# Side-chain substitutions in a minibinder against an XRE family regulator

A lysine on a loop, just past an aspartate at the end of an exposed strand, marks the binding site on the target, an XRE family transcriptional regulator from Lactobacillaceae. A helix beside the strand offers a patch of hydrophobic side chains. All structures and binding effects described here are computed predictions, not measurements.

Target sequence: MESDLQKQLSALSMYERAILMFCLRAYFSSGNYTNKLPLGEMLPDVAAIFDVNPSVNVFIKLSELQMGTSADPQTSVNVFDAMTYDKGQRQLVTVLNKQADLKTLLKIVDH

Starting 70-residue minibinder: MEVSDVDAFEEEVNKLLKGYPGVKEVDLRYTIRGGKPSVSEIEVEAKSSEDAKRVKQLIEQIAQEFEKSQ

Backbone model:
Amino acid sequence: MESDLQKQLSALSMYERAILMFCLRAYFSSGNYTNKLPLGEMLPDVAAIFDVNPSVNVFIKLSELQMGTSADPQTSVNVFDAMTYDKGQRQLVTVLNKQADLKTLLKIVDH
Amino acid sequence: MEVSDVDAFEEEVNKLLKGYPGVKEVDLRYTIRGGKPSVSEIEVEAKSSEDAKRVKQLIEQIAQEFEKSQ
């Protein structure tokens, strides 16, 4: 039986998954919670996204992603505190939630 | 300004821009928290600063109308 977190992860687009993996790896490699995403370098099709100037809606499911905290798995929090999407610059800045159990999340996503 | 229907909001902005051919670029910045996008910044580049100011004000009014539709 699929967990609620796994259901949320399976609903993410290919682009949302790539963003999540980048943010998690940046956090565990450098300790950074805030990431300015190099969309043109991350995804082979990101230039196509910039050409169509996507709606902010393409990031909604990622922004809704919730899981337990490291201190209390019963408390549900958003994995991302915020995202700032600049349509003119085609730039995304993400802020990870320090309270989310990101170690467990990486294990699930990286599997 | 939280926007309840981003697609409808941007459609209204695009309709507005057809009346202002001197506008070269509109930069919309969104902040998303828990699946709720808000328009956090509007920048307008136009041939004249008067058109840029007017179009920015009109976009802000459209955003307020989408916020109030709650």
């Amino acid at each position: 039986m699929e967990s609620d977190l796994q259901k949320q992860l399976s609903a993410l687009s290919m682009y949302e998954r790539a963003i999540l993996m980048f943010c998690l790896r940046a956090y565990f490699s450098s300790g950074n919670y805030t990431n300015k995403l190099p969309l043109g370098e991350m995804l082979p099709d990101v230039a196509a996204i910039f050409d169509v100037n996507p709606s902010v809606n393409v990031f909604i499911k990622l922004s809704e992603l919730q899981m337990g905290t490291s201190a209390d798995p019963q408390t549900s929090v958003n994995v991302f505190d915020a995202m700032t999407y600049d349509k003119g610059q085609r730039q995304l800045v993400t802020v990870l939630n320090k309270q989310a159990d990101l170690k467990t999340l990486l294990k699930i996503v990286d599997h | 300004m939280e926007v309840s229907d981003v697609d409808a909001f941007e459609e209204e902005v695009n309709k507005l821009l057809k009346g202002y051919p001197g506008v070269k670029e509109v930069d919309l910045r969104y902040t998303i928290r828990g699946g709720k996008p808000s328009v956090s910044e509007i920048e307008v580049e136009a041939k004249s600063s008067e058109d840029a100011k007017r179009v920015k004000q009109l976009i802000e009014q459209i955003a307020q109308e989408f916020e109030k539709s709650q």

The binder's first strand pairs with the target through backbone hydrogen bonds from L28, Y30 and I32 to target K87, Y85 and M83, respectively. Its first helix reaches target V56, N57 and K87, and its second strand meets target V56 and I60. Each trial modifies the best design so far and is compared with it.

## Trial 1: Y30->L and R33->Y

With Y30->L and R33->Y in its first strand, the binder ranks far worse. Originally, binder Y30 rests against target V56 and K87, and binder R33 against target A82. The variant cannot be placed reliably on the target, so its contacts are unknown, and this trial alone cannot separate the two substitutions.

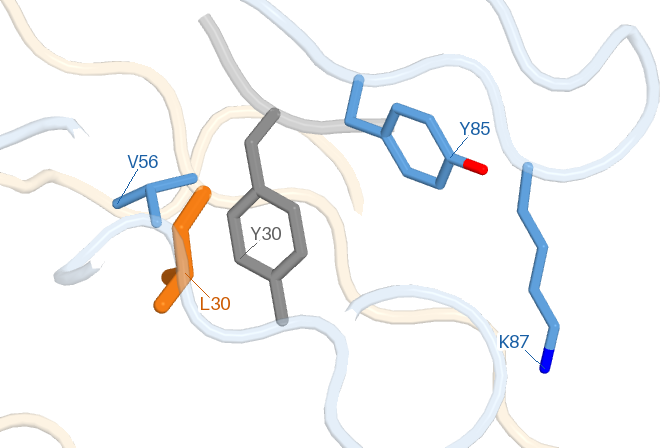
Y30->L is shown with the old side chain in gray, the new one in orange and target V56, Y85 and K87 in blue. These views use one predicted model apiece and draw its polar contacts as dashes; the text counts only contacts that most of the models share.

## Trial 2: E45->R

The substitution E45->R leaves predicted affinity about the same. Neither glutamate nor arginine makes a lasting target contact from this second-strand position, which probably explains why reversing the charge matters so little. The starting design is retained.

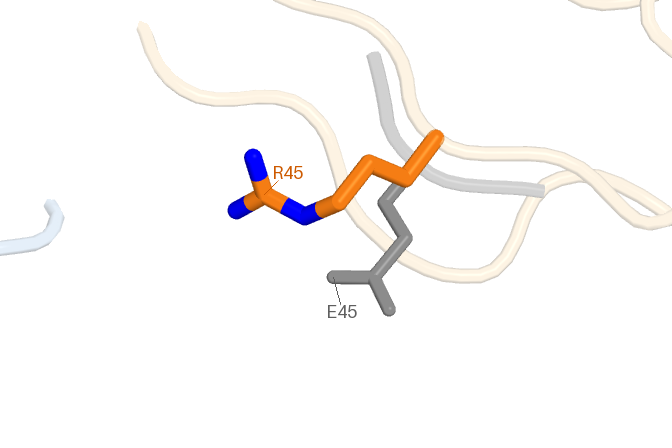
E45->R is shown with no target residue near enough to draw.

## Trial 3: P37->M

P37->M scores below the best design so far and is discarded. Proline in the binder's second strand lies against target V56 and I60, whereas methionine finds no stable partner. Binder V3 gains contact with target N57 and I60, but the first strand loses the hydrogen bond from D27 to target G88 and the contacts of Y30 and I32 with target K87 and S63, respectively. The long side chain may fit poorly here and shift how the binder sits.

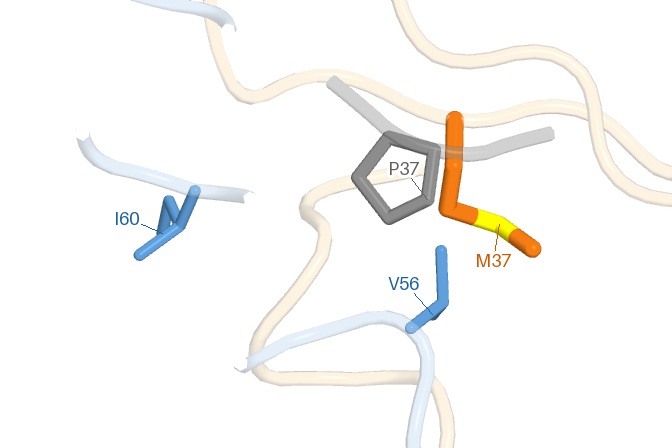
P37->M is shown with target V56 and I60.

## Trial 4: L28->Y and G34->K

Combining L28->Y with G34->K makes little difference to the ranking, and neither is kept. Tyrosine preserves the hydrogen bond to target K87, as expected of a bond between backbones. Lysine in the binder's loop, like glycine, only grazes target S63, E64 and N78. Binder Y30 loses its contact with target K87 at no evident cost.

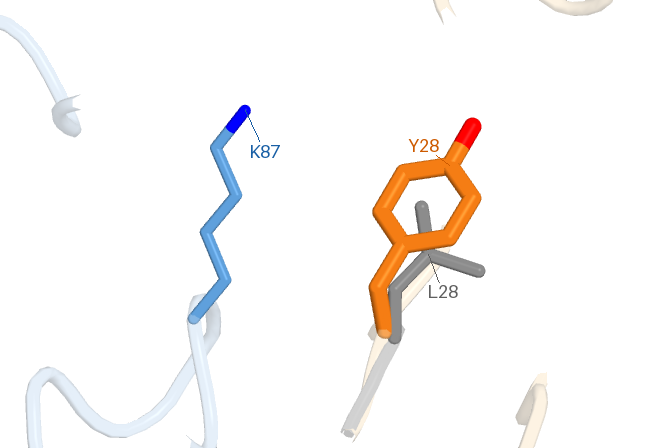
L28->Y appears beside target K87.

## Trial 5: Y30->L

On its own, Y30->L makes the design far less likely to bind, by the model. No dependable bound arrangement emerges, so this substitution is sufficient for a loss like that in trial 1. Leucine is hydrophobic, but it may lack the reach and flat surface that tyrosine presents to target V56 and K87.

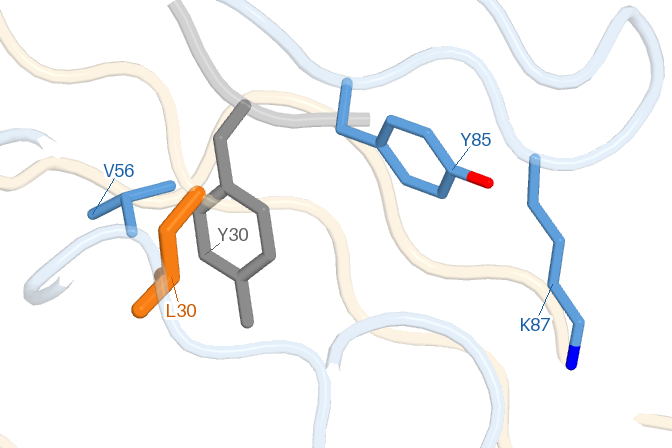
The single substitution Y30->L is shown with target V56, Y85 and K87.

## Trial 6: Y30->F and T31->I

The variant carrying Y30->F and T31->I scores about level with the best design so far and is not adopted. Phenylalanine keeps the contact with target V56 and the backbone bond to target Y85, though not the contact with K87. Set against the leucine result, this suggests that the aromatic ring matters and the hydroxyl is dispensable. At binder position 31, both threonine and isoleucine merely brush target M83 and T84.

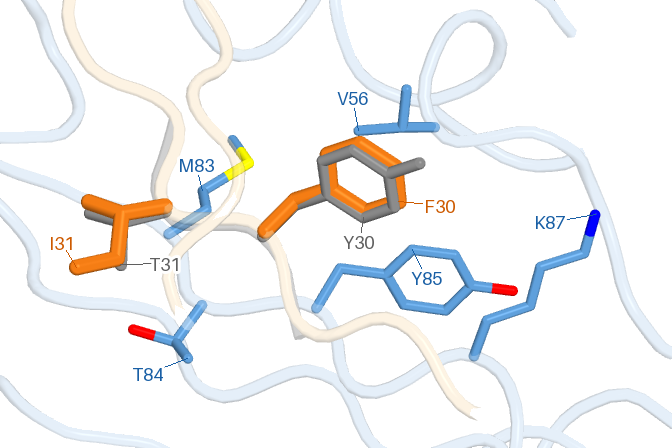
Y30->F and T31->I are shown with target V56, M83, T84, Y85 and K87.

## Trial 7: L28->A and T31->I

Predicted affinity is essentially unchanged by L28->A with T31->I, so the starting design stays. Alanine only skims target Y85, D86 and K87, without the steady backbone bond that leucine makes, and binder I31 remains peripheral. Binder V3 gains contact with target N57, while binder Y30 loses target K87. Together with trial 4, this suggests that position 28 tolerates very different side-chain sizes.

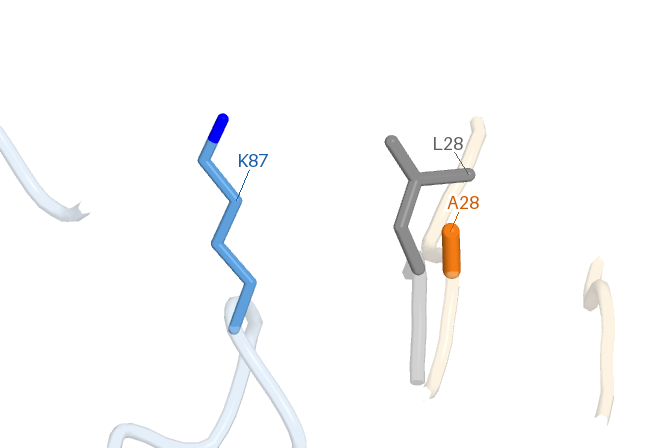
L28->A appears beside target K87.

## Trial 8: E10->I

The modelled interface deteriorates sharply with E10->I. Glutamate in the binder's first helix forms a salt bridge with target K87, which uncharged isoleucine cannot replace, and the variant has no well-defined placement. Because this substitution stands alone, it points to the charge pair as a likely anchor.

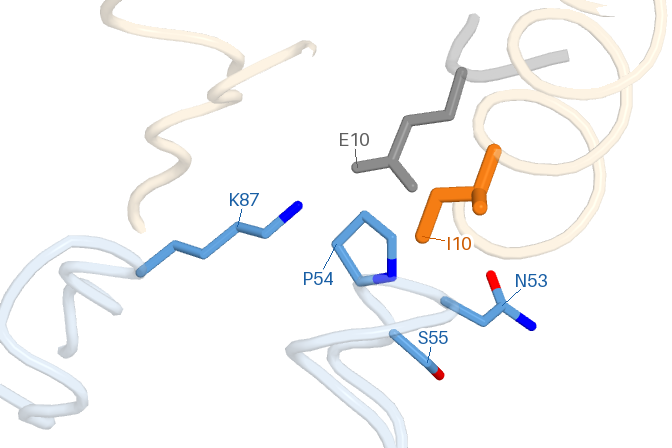
E10->I is shown with target N53, P54, S55 and K87.

## Trial 9: I32->G and P37->E

Together, I32->G and P37->E rank far worse. Binder I32 normally nestles among target V56, F59, S63 and M83, while binder P37 covers target V56 and I60. The variant's position is uncertain. Glycine removes a hydrophobic side chain and glutamate brings charge to a nonpolar surface, so either could be responsible.

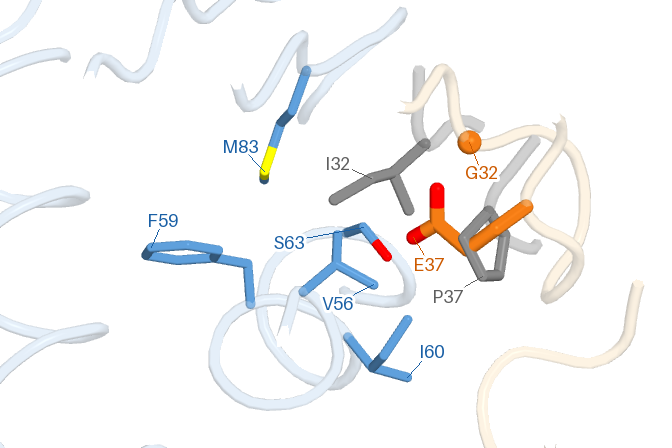
The I32->G and P37->E variant is laid onto the earlier design's pose, with target V56, F59, I60, S63 and M83.

## Trial 10: I32->Y and G34->F

Predicted affinity is much lower after I32->Y and G34->F, and no reliable complex results. Tyrosine may be too bulky for the space isoleucine fills between the target's helix and strand. Alternatively, although binder G34 scarcely meets the target, its loop may need glycine's flexibility. The tolerance of lysine there in trial 4 weakens that explanation, but does not clear phenylalanine.

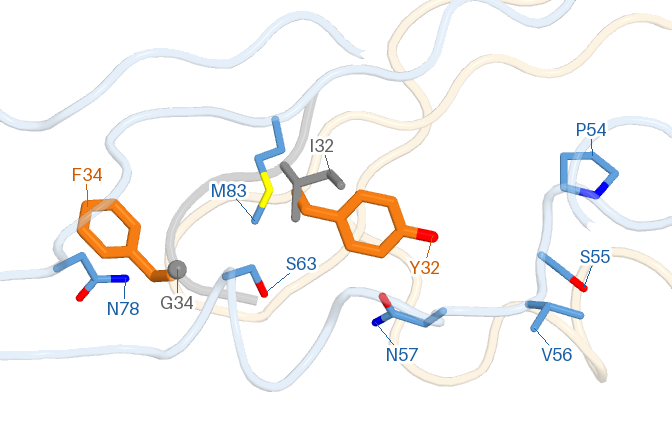
I32->Y and G34->F are shown with target residues including V56, S63, N78 and M83.

## Trial 11: E10->R and I32->N

E10->R with I32->N scores far below the best design so far. With no trustworthy placement, the explanation rests on chemistry. Arginine puts a positive charge where glutamate pairs with target K87, and asparagine offers a polar amide to the patch around target F59 and M83. Their separate costs are unknown.

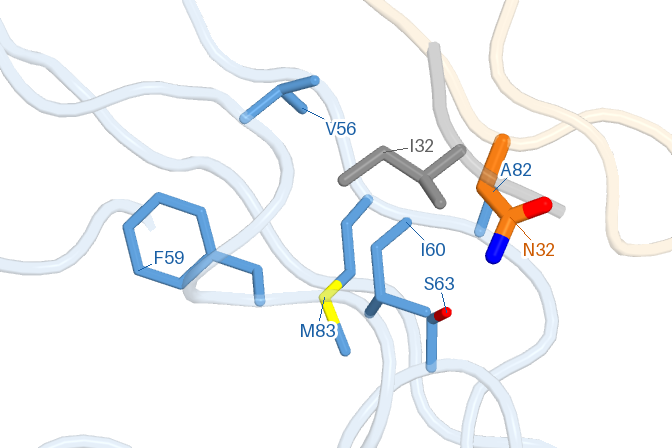
I32->N is shown with the variant laid onto the earlier design's pose, near target V56, F59, I60, S63, A82 and M83.

## Trial 12: E10->R and Y30->V

By the model, a design with E10->R and Y30->V is far less likely to bind, and the starting design remains in place. Its contacts cannot be assigned with confidence. Arginine may repel target K87, and the short valine probably cannot cover target V56 as a ring does, but neither effect is isolated.

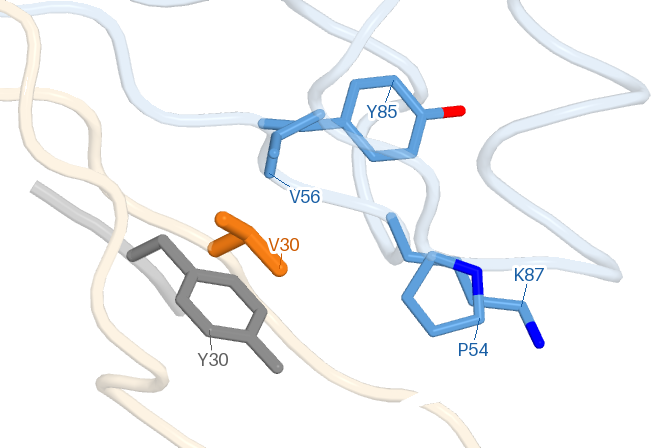
Y30->V is shown with target P54, V56, Y85 and K87.

## Trial 13: D27->N and P37->A

With D27->N and P37->A, the modelled interface improves, and both are carried forward. Aspartate in the binder's first strand sits close to the similarly charged target D86. Asparagine hydrogen-bonds to that residue instead and keeps the bond to the target G88 backbone, plausibly turning repulsion into attraction.

Alanine at binder position 37 retains contact with target I60 but not V56, and binder I32 exchanges target S63 for I60. A small side chain may suit this spot better than methionine does, although the gain cannot be assigned to either substitution alone.

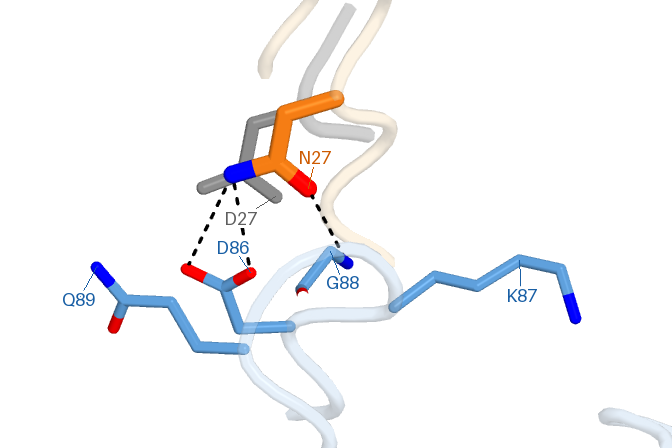
D27->N is shown with target D86, K87, G88 and Q89.

## Trial 14: D5->T and R29->V

Adding D5->T and R29->V gives higher predicted affinity, and this variant becomes the best design so far. Arginine in the first strand lies against target T84 and forms a salt bridge with target D86, whereas valine simply rests against D86. Binder position 5, in a loop, has no persistent target contact before or after.

Elsewhere, binder V3 gains target N57 and I60, binder D7 loses a hydrogen bond to target S55, and binder E10 loses close packing with target K87. These mixed changes do not clearly explain the gain, but the arginine salt bridge appears dispensable.

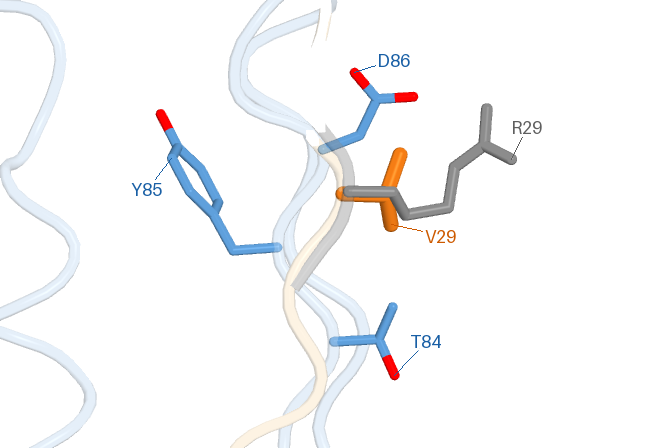
R29->V is shown with target T84, Y85 and D86.

## Trial 15: E10->R and I32->V

The pair E10->R and I32->V ranks far worse and is discarded. The model finds no convincing complex. Valine is only one carbon smaller than the isoleucine touching target F59, I60 and M83, so charge reversal opposite target K87 seems the likelier cause, in keeping with trial 8. Valine is not tested alone, however.

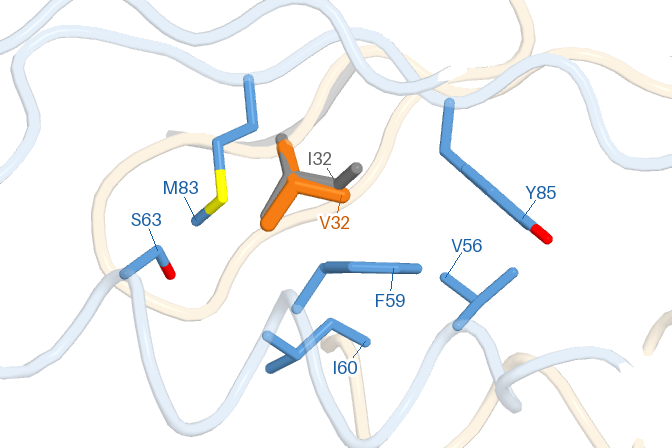
I32->V is shown with the variant laid onto the earlier design's pose, near target V56, F59, I60, S63, M83 and Y85.

## Trial 16: V29->S

V29->S scores above the best design so far and is kept. Valine lies against target D86, while serine only lightly meets target Y85 and D86, and binder V3 loses its contacts with target N57 and I60. The contacts therefore do not explain the improvement. One possibility is that a small polar side chain is easier to accommodate beside the aspartate than nonpolar valine or long arginine.

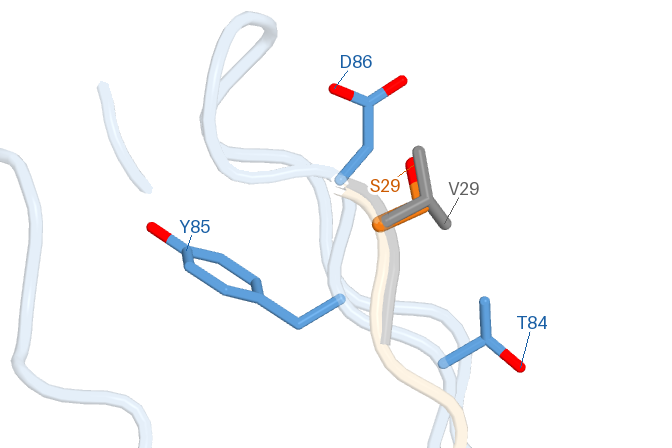
V29->S is shown with target T84, Y85 and D86.

## Trial 17: E43->T

After E43->T, the ranking is about the same, and the substitution is not retained. Neither side chain consistently reaches the target from this second-strand position, so removing the charge probably has little bearing on the interface.

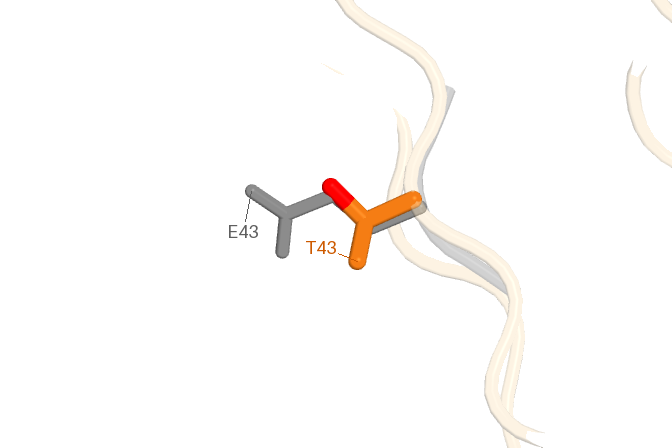
E43->T is shown with no target residue near enough to draw.

## The final design and what the target favors

The best design overall comes from trial 16 and carries D5->T, D27->N, R29->S and P37->A relative to the start. It ranks far better than the starting design, and its interface is predicted with confidence.

Final sequence: MEVSTVDAFEEEVNKLLKGYPGVKEVNLSYTIRGGKASVSEIEVEAKSSEDAKRVKQLIEQIAQEFEKSQ

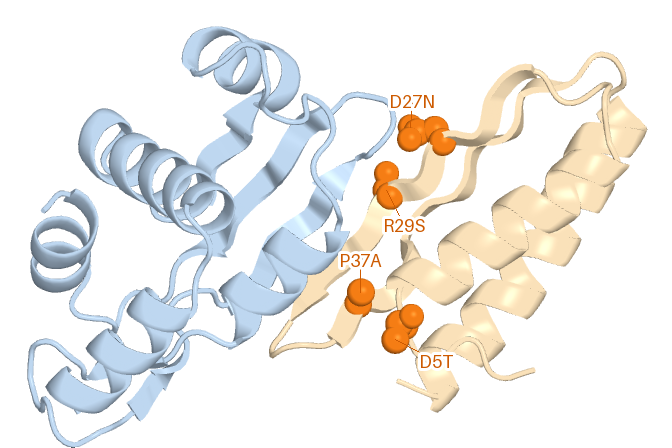
The final complex is shown with the target in pale blue, the binder in pale orange and the side chains that differ from the start as orange spheres.

The predictions favor a binder strand paired with the backbone of target M83, Y85 and K87, supported by three side chains. These are a glutamate at position 10 opposite target K87, an aromatic ring at 30 against target V56, and an isoleucine at 32 among target F59, I60 and M83. Single substitutions support the first two, whereas position 32 changes only alongside other positions.

Near target D86, the favored design has neutral polar residues, asparagine at binder position 27 and serine at 29. A compact residue, alanine or proline, suits position 37 beside target I60. Binder positions 28, 31, 43 and 45 appear tolerant of the substitutions tried.

The predictions argue against removing or reversing the negative charge at binder position 10, replacing the ring at 30 with an aliphatic side chain, or placing methionine at 37. Less directly, they also disfavor glycine, polar or bulky residues at 32 and an acidic side chain next to target D86.